# Minibinder mutations against a Paenibacillus phage ABA sandwich domain

The target is a phage ABA sandwich domain-containing protein from Paenibacillus.

Target sequence: MNEQQIRDMKPGPEMDRLIAKTLYNARPCGLEGREDMFIIIGDFGPNDARPFLGGWYDRHWSTTEEKAWESIPKYSIDISAAWEIFVKFDMPILKKWFDQDDTDWYTCRIGTIIISARTAPEAICKAALLAIGGAES

Starting minibinder: GDVVIIRVTAEFAPELREVYRKVQAAGGRDSPELREQMIRVLEKVIRANDDPGAEEFARAVERMRFRNLLELLEMYLEQAEAAEAEERRRQ

Predicted starting complex, target first:
């Protein structure tokens, strides 16, 4: 995915999944012998592969992969979820300031990327994706 | 637009540094002249990125309080100086 696609992507499930895949290697996990049990797992550190929902309990599993993906954190709209992304980077910066008649502006710096956007979750997620995507390109 | 991507290249470091030095020499004191100089260099950086949101954000910068302008100037200067250092390492 190129920079323009990330820039133009709207906050929502697509961005949340891209964040989860890019930063946590998010992937579906099934149960052997069961075609109706799926959960999304990620890598949260060395030897720390686990579900995004915080547990392996049956009630956290979904009947399809698509439904399992719907349960990952809403990184691009929920500031608590976005903060988990923000703090993963070295010396990140987030600044808030007001515009006249509009909503707030937020400026996020991660690495060499500076994003200004109308919400903090969007600024954080796009800065993170571009900072990592730029390194991989 | 509602989003702008900014990358600050080494070429802006001298101008950003000079404006920052003037603000520091004035003790960080708000003044119309320093405000105008900060806005001018920040807009130059913003518009250099050729981003669809650059013009809208530049206009928003024109309305920022002095302290917010100074914080943005510091951020852009830090990035410009990092870019200078990286260029030196590659020589």
């Amino acid at each position: 995915m190129n920079e323009q696609q990330i820039r133009d992507m709207k906050p929502g499930p697509e961005m949340d999944r891209l964040i989860a895949k890019t930063l946590y290697n998010a992937r579906p996990c099934g149960l052997e012998g069961r075609e109706d049990m799926f959960i999304i797992i990620g890598d949260f550190g060395p030897n720390d592969a686990r579900p995004f929902l915080g547990g392996w309990y049956d009630r956290h599993w979904s009947t399809t992969e698509e439904k399992a993906w719907e349960s990952i954190p809403k990184y691009s709209i929920d500031i608590s979820a976005a903060w988990e992304i923000f703090v993963k980077f070295d010396m990140p910066i987030l600044k808030k300031w007001f515009d006249q008649d509009d909503t707030d502006w937020y400026t996020c710096r991660i690495g060499t990327i500076i994003i200004s956007a109308r919400t903090a979750p969007e600024a954080i997620c796009k800065a993170a994706l571009l900072a990592i995507g730029g390194a991989e390109s | 637009g509602d989003v702008v991507i900014i990358r600050v290249t080494a070429e802006f470091a001298p101008e950003l540094r000079e404006v920052y030095r003037k603000v520091q020499a004035a003790g960080g004191r708000d003044s119309p002249e320093l405000r105008e100089q900060m806005i001018r260099v920040l807009e130059k950086v913003i518009r250099a990125n050729d981003d669809p949101g650059a013009e809208e954000f530049a206009r928003a910068v024109e309305r920022m309080r002095f302290r917010n302008l100074l914080e943005l100037l510091e951020m852009y200067l830090e990035q410009a100086e990092a870019a200078e250092a990286e260029e030196r390492r590659r020589q």

Every structure and binding outcome here is predicted by computation, and none is measured.

## Valine in place of Ile5 and Ile6, aspartate in place of Asn68

On the binder's strand, Ile5 contacts the target's Glu3, Arg7, Ile115 and Leu130, while Ile6 pairs backbones with target Ile114. The binder's helical Asn68 rests against target Trp97.

For this variant, predicted affinity holds about steady, and the starting design remains the current lead. Val5 loses Glu3, Val6 keeps the pairing, and Asp68 adds a salt bridge to target Lys95. Small gains and losses may cancel.

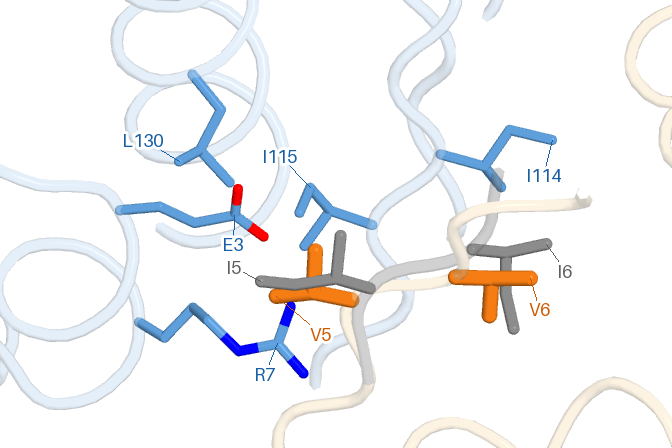
Valines in place of Ile5 and Ile6 near target Arg7, Ile114 and Ile115, with old side chains gray, new ones orange and target residues blue. In every panel, a dashed line is a polar contact in that particular model; some don't hold up in repeat predictions, and the text doesn't count them.

## Tryptophan in place of Ile6, tyrosine in place of Arg63

The binder's Ile6 lies against target Ile114, and its helical Arg63 forms a salt bridge with target Asp99 and touches Gln100.

With these mutations, the binder is predicted to bind far worse, and both are dropped. No reliable complex emerges. The indole may crowd the paired strands, though the lost charge could also matter.

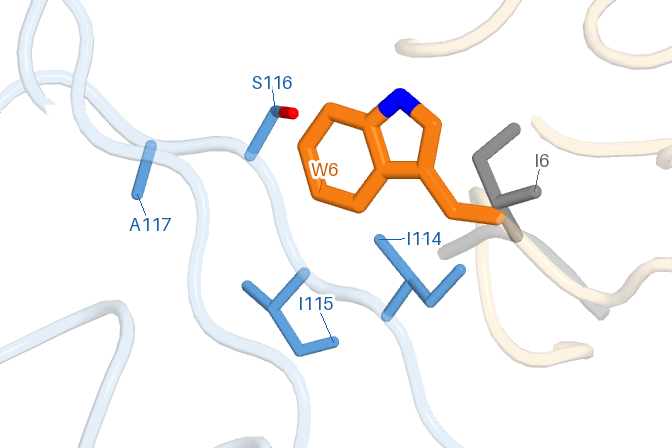
Tryptophan in place of Ile6, overlaid on the earlier pose beside target Ile114 to Ala117.

## Leucine in place of Val3, alanine in place of Arg7, tyrosine in place of Leu72

The backbone of binder Val3 hydrogen-bonds to the target's Arg7. The binder's own Arg7 forms a salt bridge with target Glu3, while its Leu72 has no persistent target contact.

Together, these mutations sharply decrease predicted affinity and are discarded. The binding arrangement becomes uncertain, and added bulk and a deleted salt bridge are both possible causes.

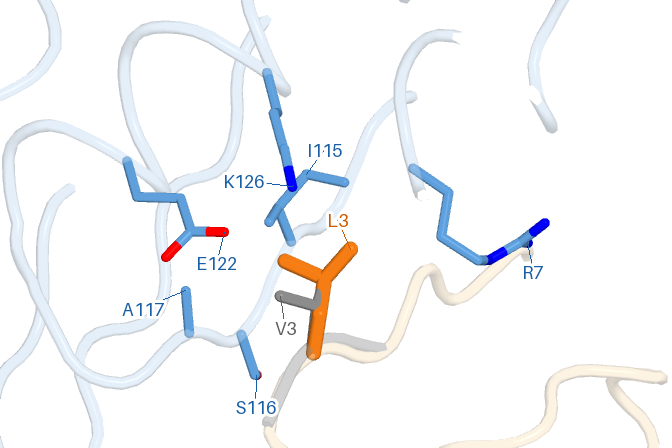
Leucine in place of Val3, with target Arg7, Ala117 and Glu122.

## Leucine in place of Val3, glutamate in place of Asp51

Binder Val3 and Asp51 both engage target Arg7, the first through its backbone and the second through a salt bridge from a loop.

In this variant, predicted recognition is far poorer than in the current lead, which stands. No dependable pose emerges. Glutamate preserves the charge, so suspicion falls on side-chain length at either site.

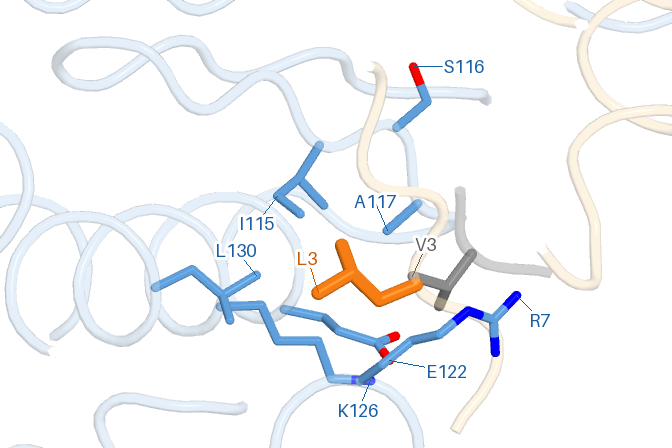
Leucine in place of Val3, superposed on the earlier pose near target Arg7, Ala117 and Glu122.

## Phenylalanine in place of Val3

This mutation alone alters binder Val3, the strand residue hydrogen-bonded to target Arg7.

Phenylalanine reads as a large loss for predicted binding and is not kept. The complex cannot be modelled with confidence. Alongside the leucine variants, this suggests little room for anything larger than valine.

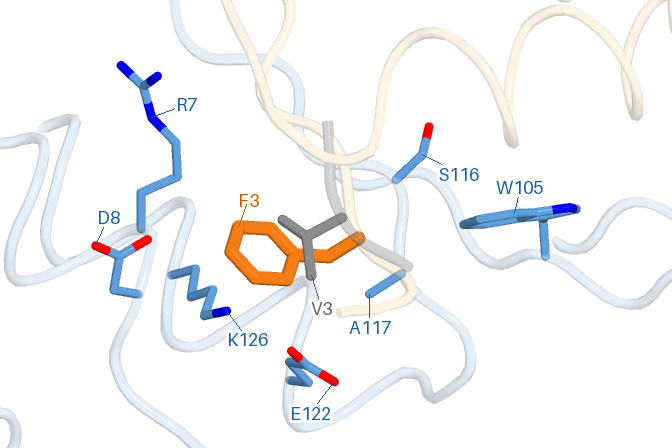
Phenylalanine in place of Val3, with target Arg7, Ala117, Glu122 and Lys126.

## Tyrosine in place of Asp51 and Ala60, glutamine in place of Glu71

Binder Asp51 and Glu71 form salt bridges with target Arg7 and Lys95, respectively. The binder's helical Ala60 touches target Trp105.

For this variant, predicted affinity declines, and the current lead stays. Tyr60 adds packing on target Trp97 and hydrogen bonds to its backbone and to Asp99. Both salt bridges disappear, however, which may outweigh those gains.

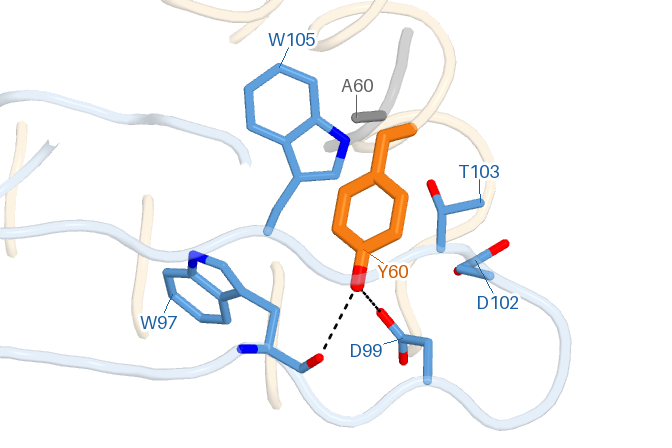
Tyrosine in place of Ala60 among target Trp97, Asp99 and Trp105.

## Histidine in place of Val4

Binder Val4 lies against target Ser116, and their backbones are hydrogen-bonded.

With histidine here, the binder is expected to bind much worse, so valine stays. No convincing pose is found. A polar ring probably suits this paired strand less well than a compact, beta-branched side chain.

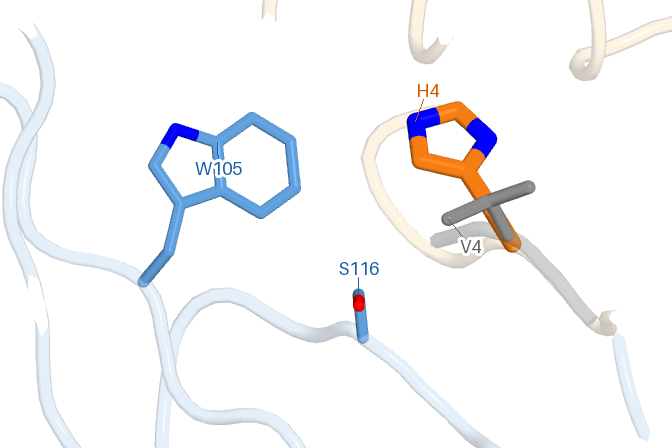
Histidine in place of Val4 beside target Trp105 and Ser116.

## Asparagine in place of Gly1, arginine in place of Asp2

At the binder's N-terminus, Gly1 grazes target Trp105, and Asp2 forms a salt bridge with target Arg118.

These mutations scarcely alter predicted affinity and are not adopted. Asn1 brushes target Arg7, and Arg2 still contacts Arg118 despite their like charges. The terminal salt bridge seems dispensable, perhaps because solvent screens it.

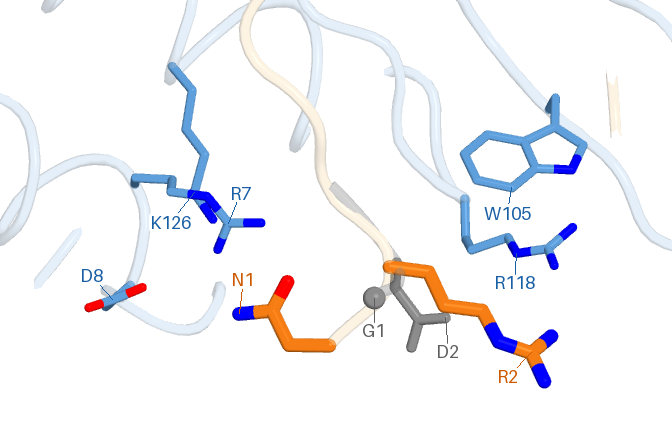
Asparagine in place of Gly1 and arginine in place of Asp2, with target Arg7, Trp105 and Arg118.

## Aspartate in place of Asn68

Binder Asn68, which rests against target Trp97, now changes on its own.

In this variant, predicted recognition improves, making it the current lead. Asp68 still touches Trp97, and the contacts do not explain the gain. Attraction to nearby target Lys95 is possible, although no steady salt bridge appears here.

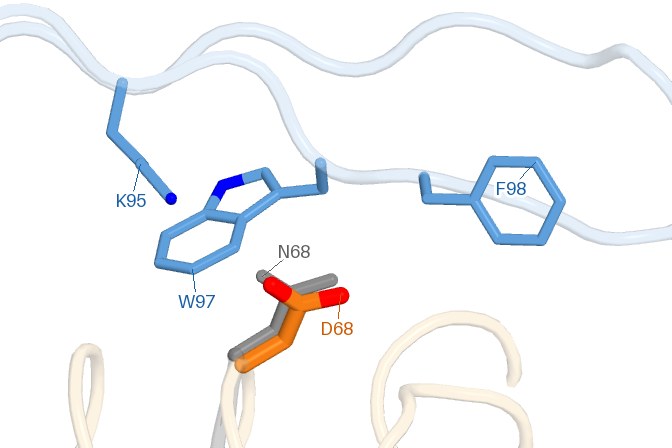
Aspartate in place of Asn68 near target Lys95, Trp97 and Phe98.

## Alanine in place of Ile5 and Gln79, isoleucine in place of Met75

Binder Ile5 contacts target Glu3, Arg7, Ile115 and Leu130. On the binder's last helix, Met75 covers target Thr107, Arg109 and Ile114, while Gln79 hydrogen-bonds to the backbone at target Gly111 and Thr112.

The combination is a gain for predicted binding and becomes the current lead. Ile75 additionally reaches target Ile93 and Lys95, and Ala79 sits against Arg109, Thr112 and Ile114. Ala5 makes a backbone hydrogen bond to target Arg7, while the binder's Arg7 gains target Ile113 and the Leu130 backbone. Smaller side chains may let the surfaces settle together, but no mutation can be credited individually.

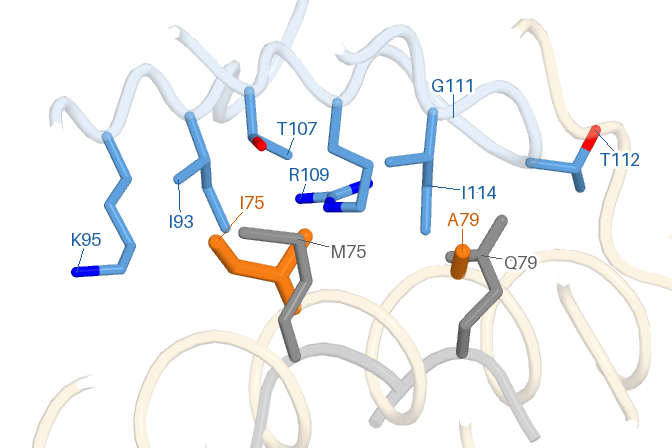
Isoleucine in place of Met75 and alanine in place of Gln79, facing target Ile93, Arg109, Thr112 and Ile114.

## Phenylalanine in place of Ile6

In the current lead, binder Ile6 meets target Ile114 through backbone pairing.

For the phenylalanine variant, predicted affinity declines steeply, and isoleucine is retained. Phe6 keeps the pairing and packs against Ile114, but binder Asp2, Val4 and Ala82 lose contacts with target Arg118, Ser116 and Gly111, respectively. The ring may wedge the surfaces apart, consistent with the tryptophan result.

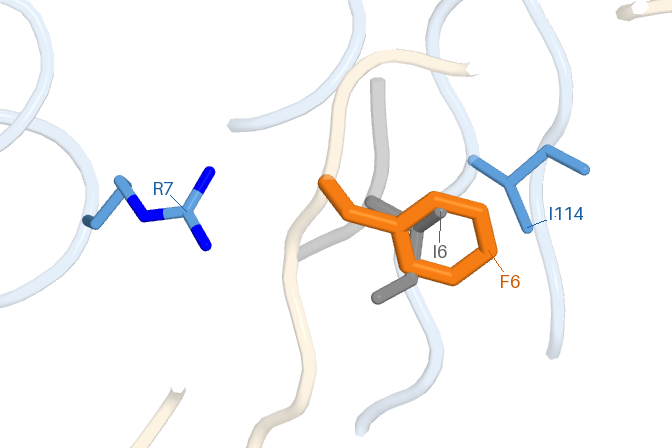
Phenylalanine in place of Ile6, with target Arg7 and Ile114.

## Leucine in place of Ala60, valine in place of Ala82

These helical binder alanines touch target Trp97 and Gly111, respectively.

With both mutations, the binder is predicted to bind better, and this variant becomes the current lead. Leu60 spans target Trp97, Asp99 and Trp105, Val82 adds Thr112, and binder Arg65 hydrogen-bonds to the target's Phe98 backbone. Salt bridges from binder Glu56, Arg63 and Asp68 lapse, so fuller nonpolar packing at one or both sites probably compensates.

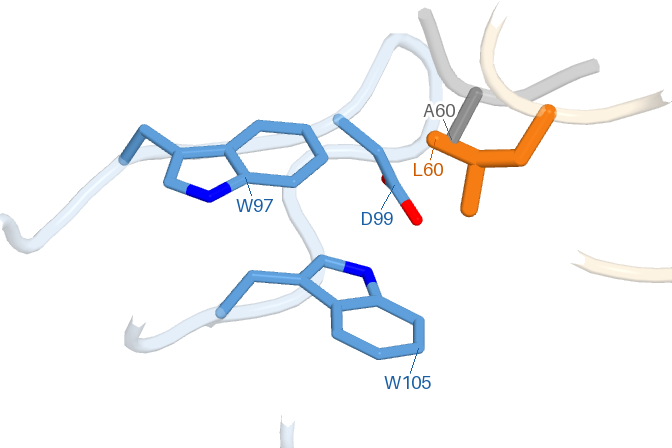
Leucine in place of Ala60 against target Trp97, Asp99 and Trp105.

## Serine in place of Asn49, glutamine in place of Phe57, glutamate in place of Arg65

From binder loops, Asn49 hydrogen-bonds to target Arg7, and Arg65 to the target backbone at Phe98 and Asp99. The binder's helical Phe57 contacts target Trp97, Trp105 and Ser116.

These mutations decrease predicted affinity and are set aside. Ser49 and Glu65 make no lasting target contact, and Gln57 only skims Ser116. Lost aromatic packing and lost hydrogen bonds may share the cost.

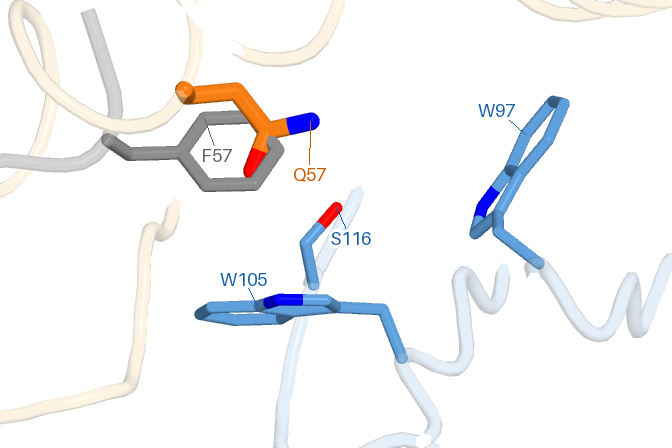
Glutamine in place of Phe57 near target Trp97, Trp105 and Ser116.

## Alanine in place of Val3

Binder Val3 now nestles against target Ala117 and Glu122.

In the alanine variant, predicted recognition roughly equals that of the current lead, which is kept. Ala3 retains Ala117 but loses Glu122. The site apparently tolerates shrinking far better than enlargement.

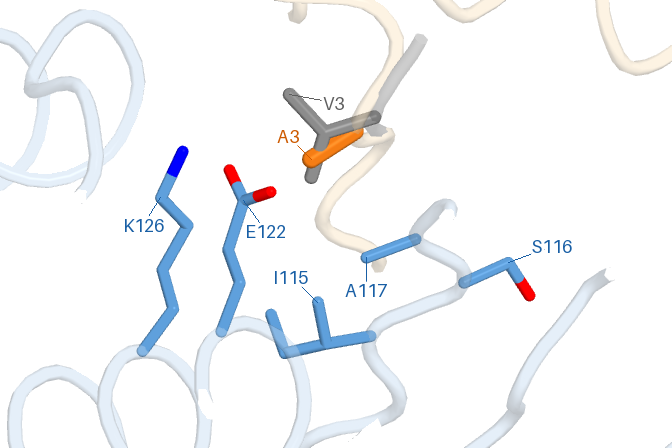
Alanine in place of Val3 beside target Ala117 and Glu122.

## Glutamine in place of Leu60, leucine in place of Ile75, phenylalanine in place of Ala79

Binder Leu60 contacts target Trp97, Asp99 and Trp105. The binder's Ile75 and Ala79 cover the target sheet around Arg109 and Ile114.

The set amounts to a major loss for predicted binding and is discarded. No trustworthy pose remains. Polarity at 60, altered branching at 75 or crowding at 79 could each contribute.

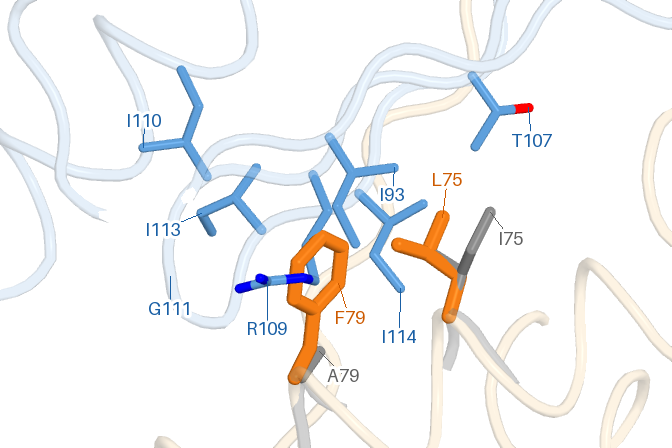
Leucine in place of Ile75 and phenylalanine in place of Ala79, overlaid on the earlier pose near target Ile93, Arg109 and Ile114.

## Glutamate in place of Asp2, serine in place of Phe57, leucine in place of Met64

Binder Asp2 holds target Arg118 by a salt bridge and backbone pairing. Binder Phe57 contacts target Trp97, Trp105 and Ser116, and Met64, in a binder loop, touches Trp97.

For this variant, predicted affinity falls sharply, leaving the current lead unchanged. Glu2 keeps the salt bridge without the pairing, Leu64 adds target Asp99, and Ser57 loses steady contact. The missing aromatic ring is a likely cause, though it is never removed alone.

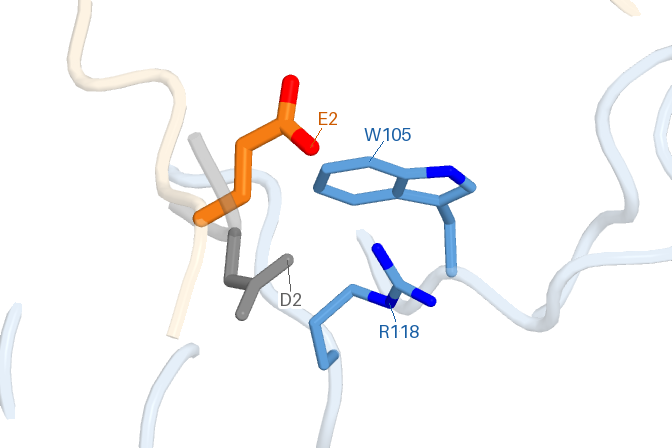
Glutamate in place of Asp2, with target Trp105 and Arg118.

## What the target asks of a binder

The best design overall carries Ala5, Leu60, Asp68, Ile75, Ala79 and Val82, and is predicted to bind far better than the starting design.

Final sequence: GDVVAIRVTAEFAPELREVYRKVQAAGGRDSPELREQMIRVLEKVIRANDDPGAEEFARLVERMRFRDLLELLEIYLEAAEVAEAEERRRQ

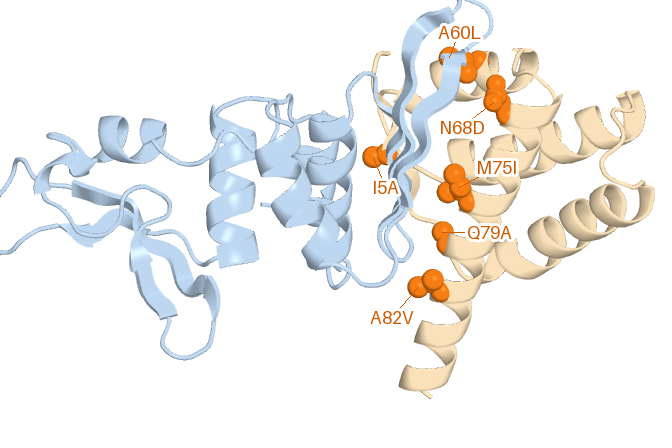
The final complex, with the target pale blue, the binder pale orange and mutated side chains as orange spheres.

The predictions favor a binder strand whose residues 2, 4, 6 and 8 pair backbones with target Arg118, Ser116, Ile114 and Thr112. Compact side chains suit it: valine or alanine at 3, valine at 4, alanine at 5, and isoleucine or valine at 6. Rings at 3, 4 or 6 are best avoided.

Over target Trp97 and Trp105, the predictions favor the binder's hydrophobic Phe57 and Leu60. Along the sheet near target Ile114, they favor Ile75, a small residue at 79 and Val82, although these preferences come from combined mutations.

Around this core, the favored design places binder Asp51 and Glu71 against target Arg7 and Lys95, with aspartate at 68 and arginines at 7, 63 and 65. The charge at position 2 appears negotiable. Variants that crowd the strand or put polar side chains at 57 or 60 are consistently predicted to bind worse.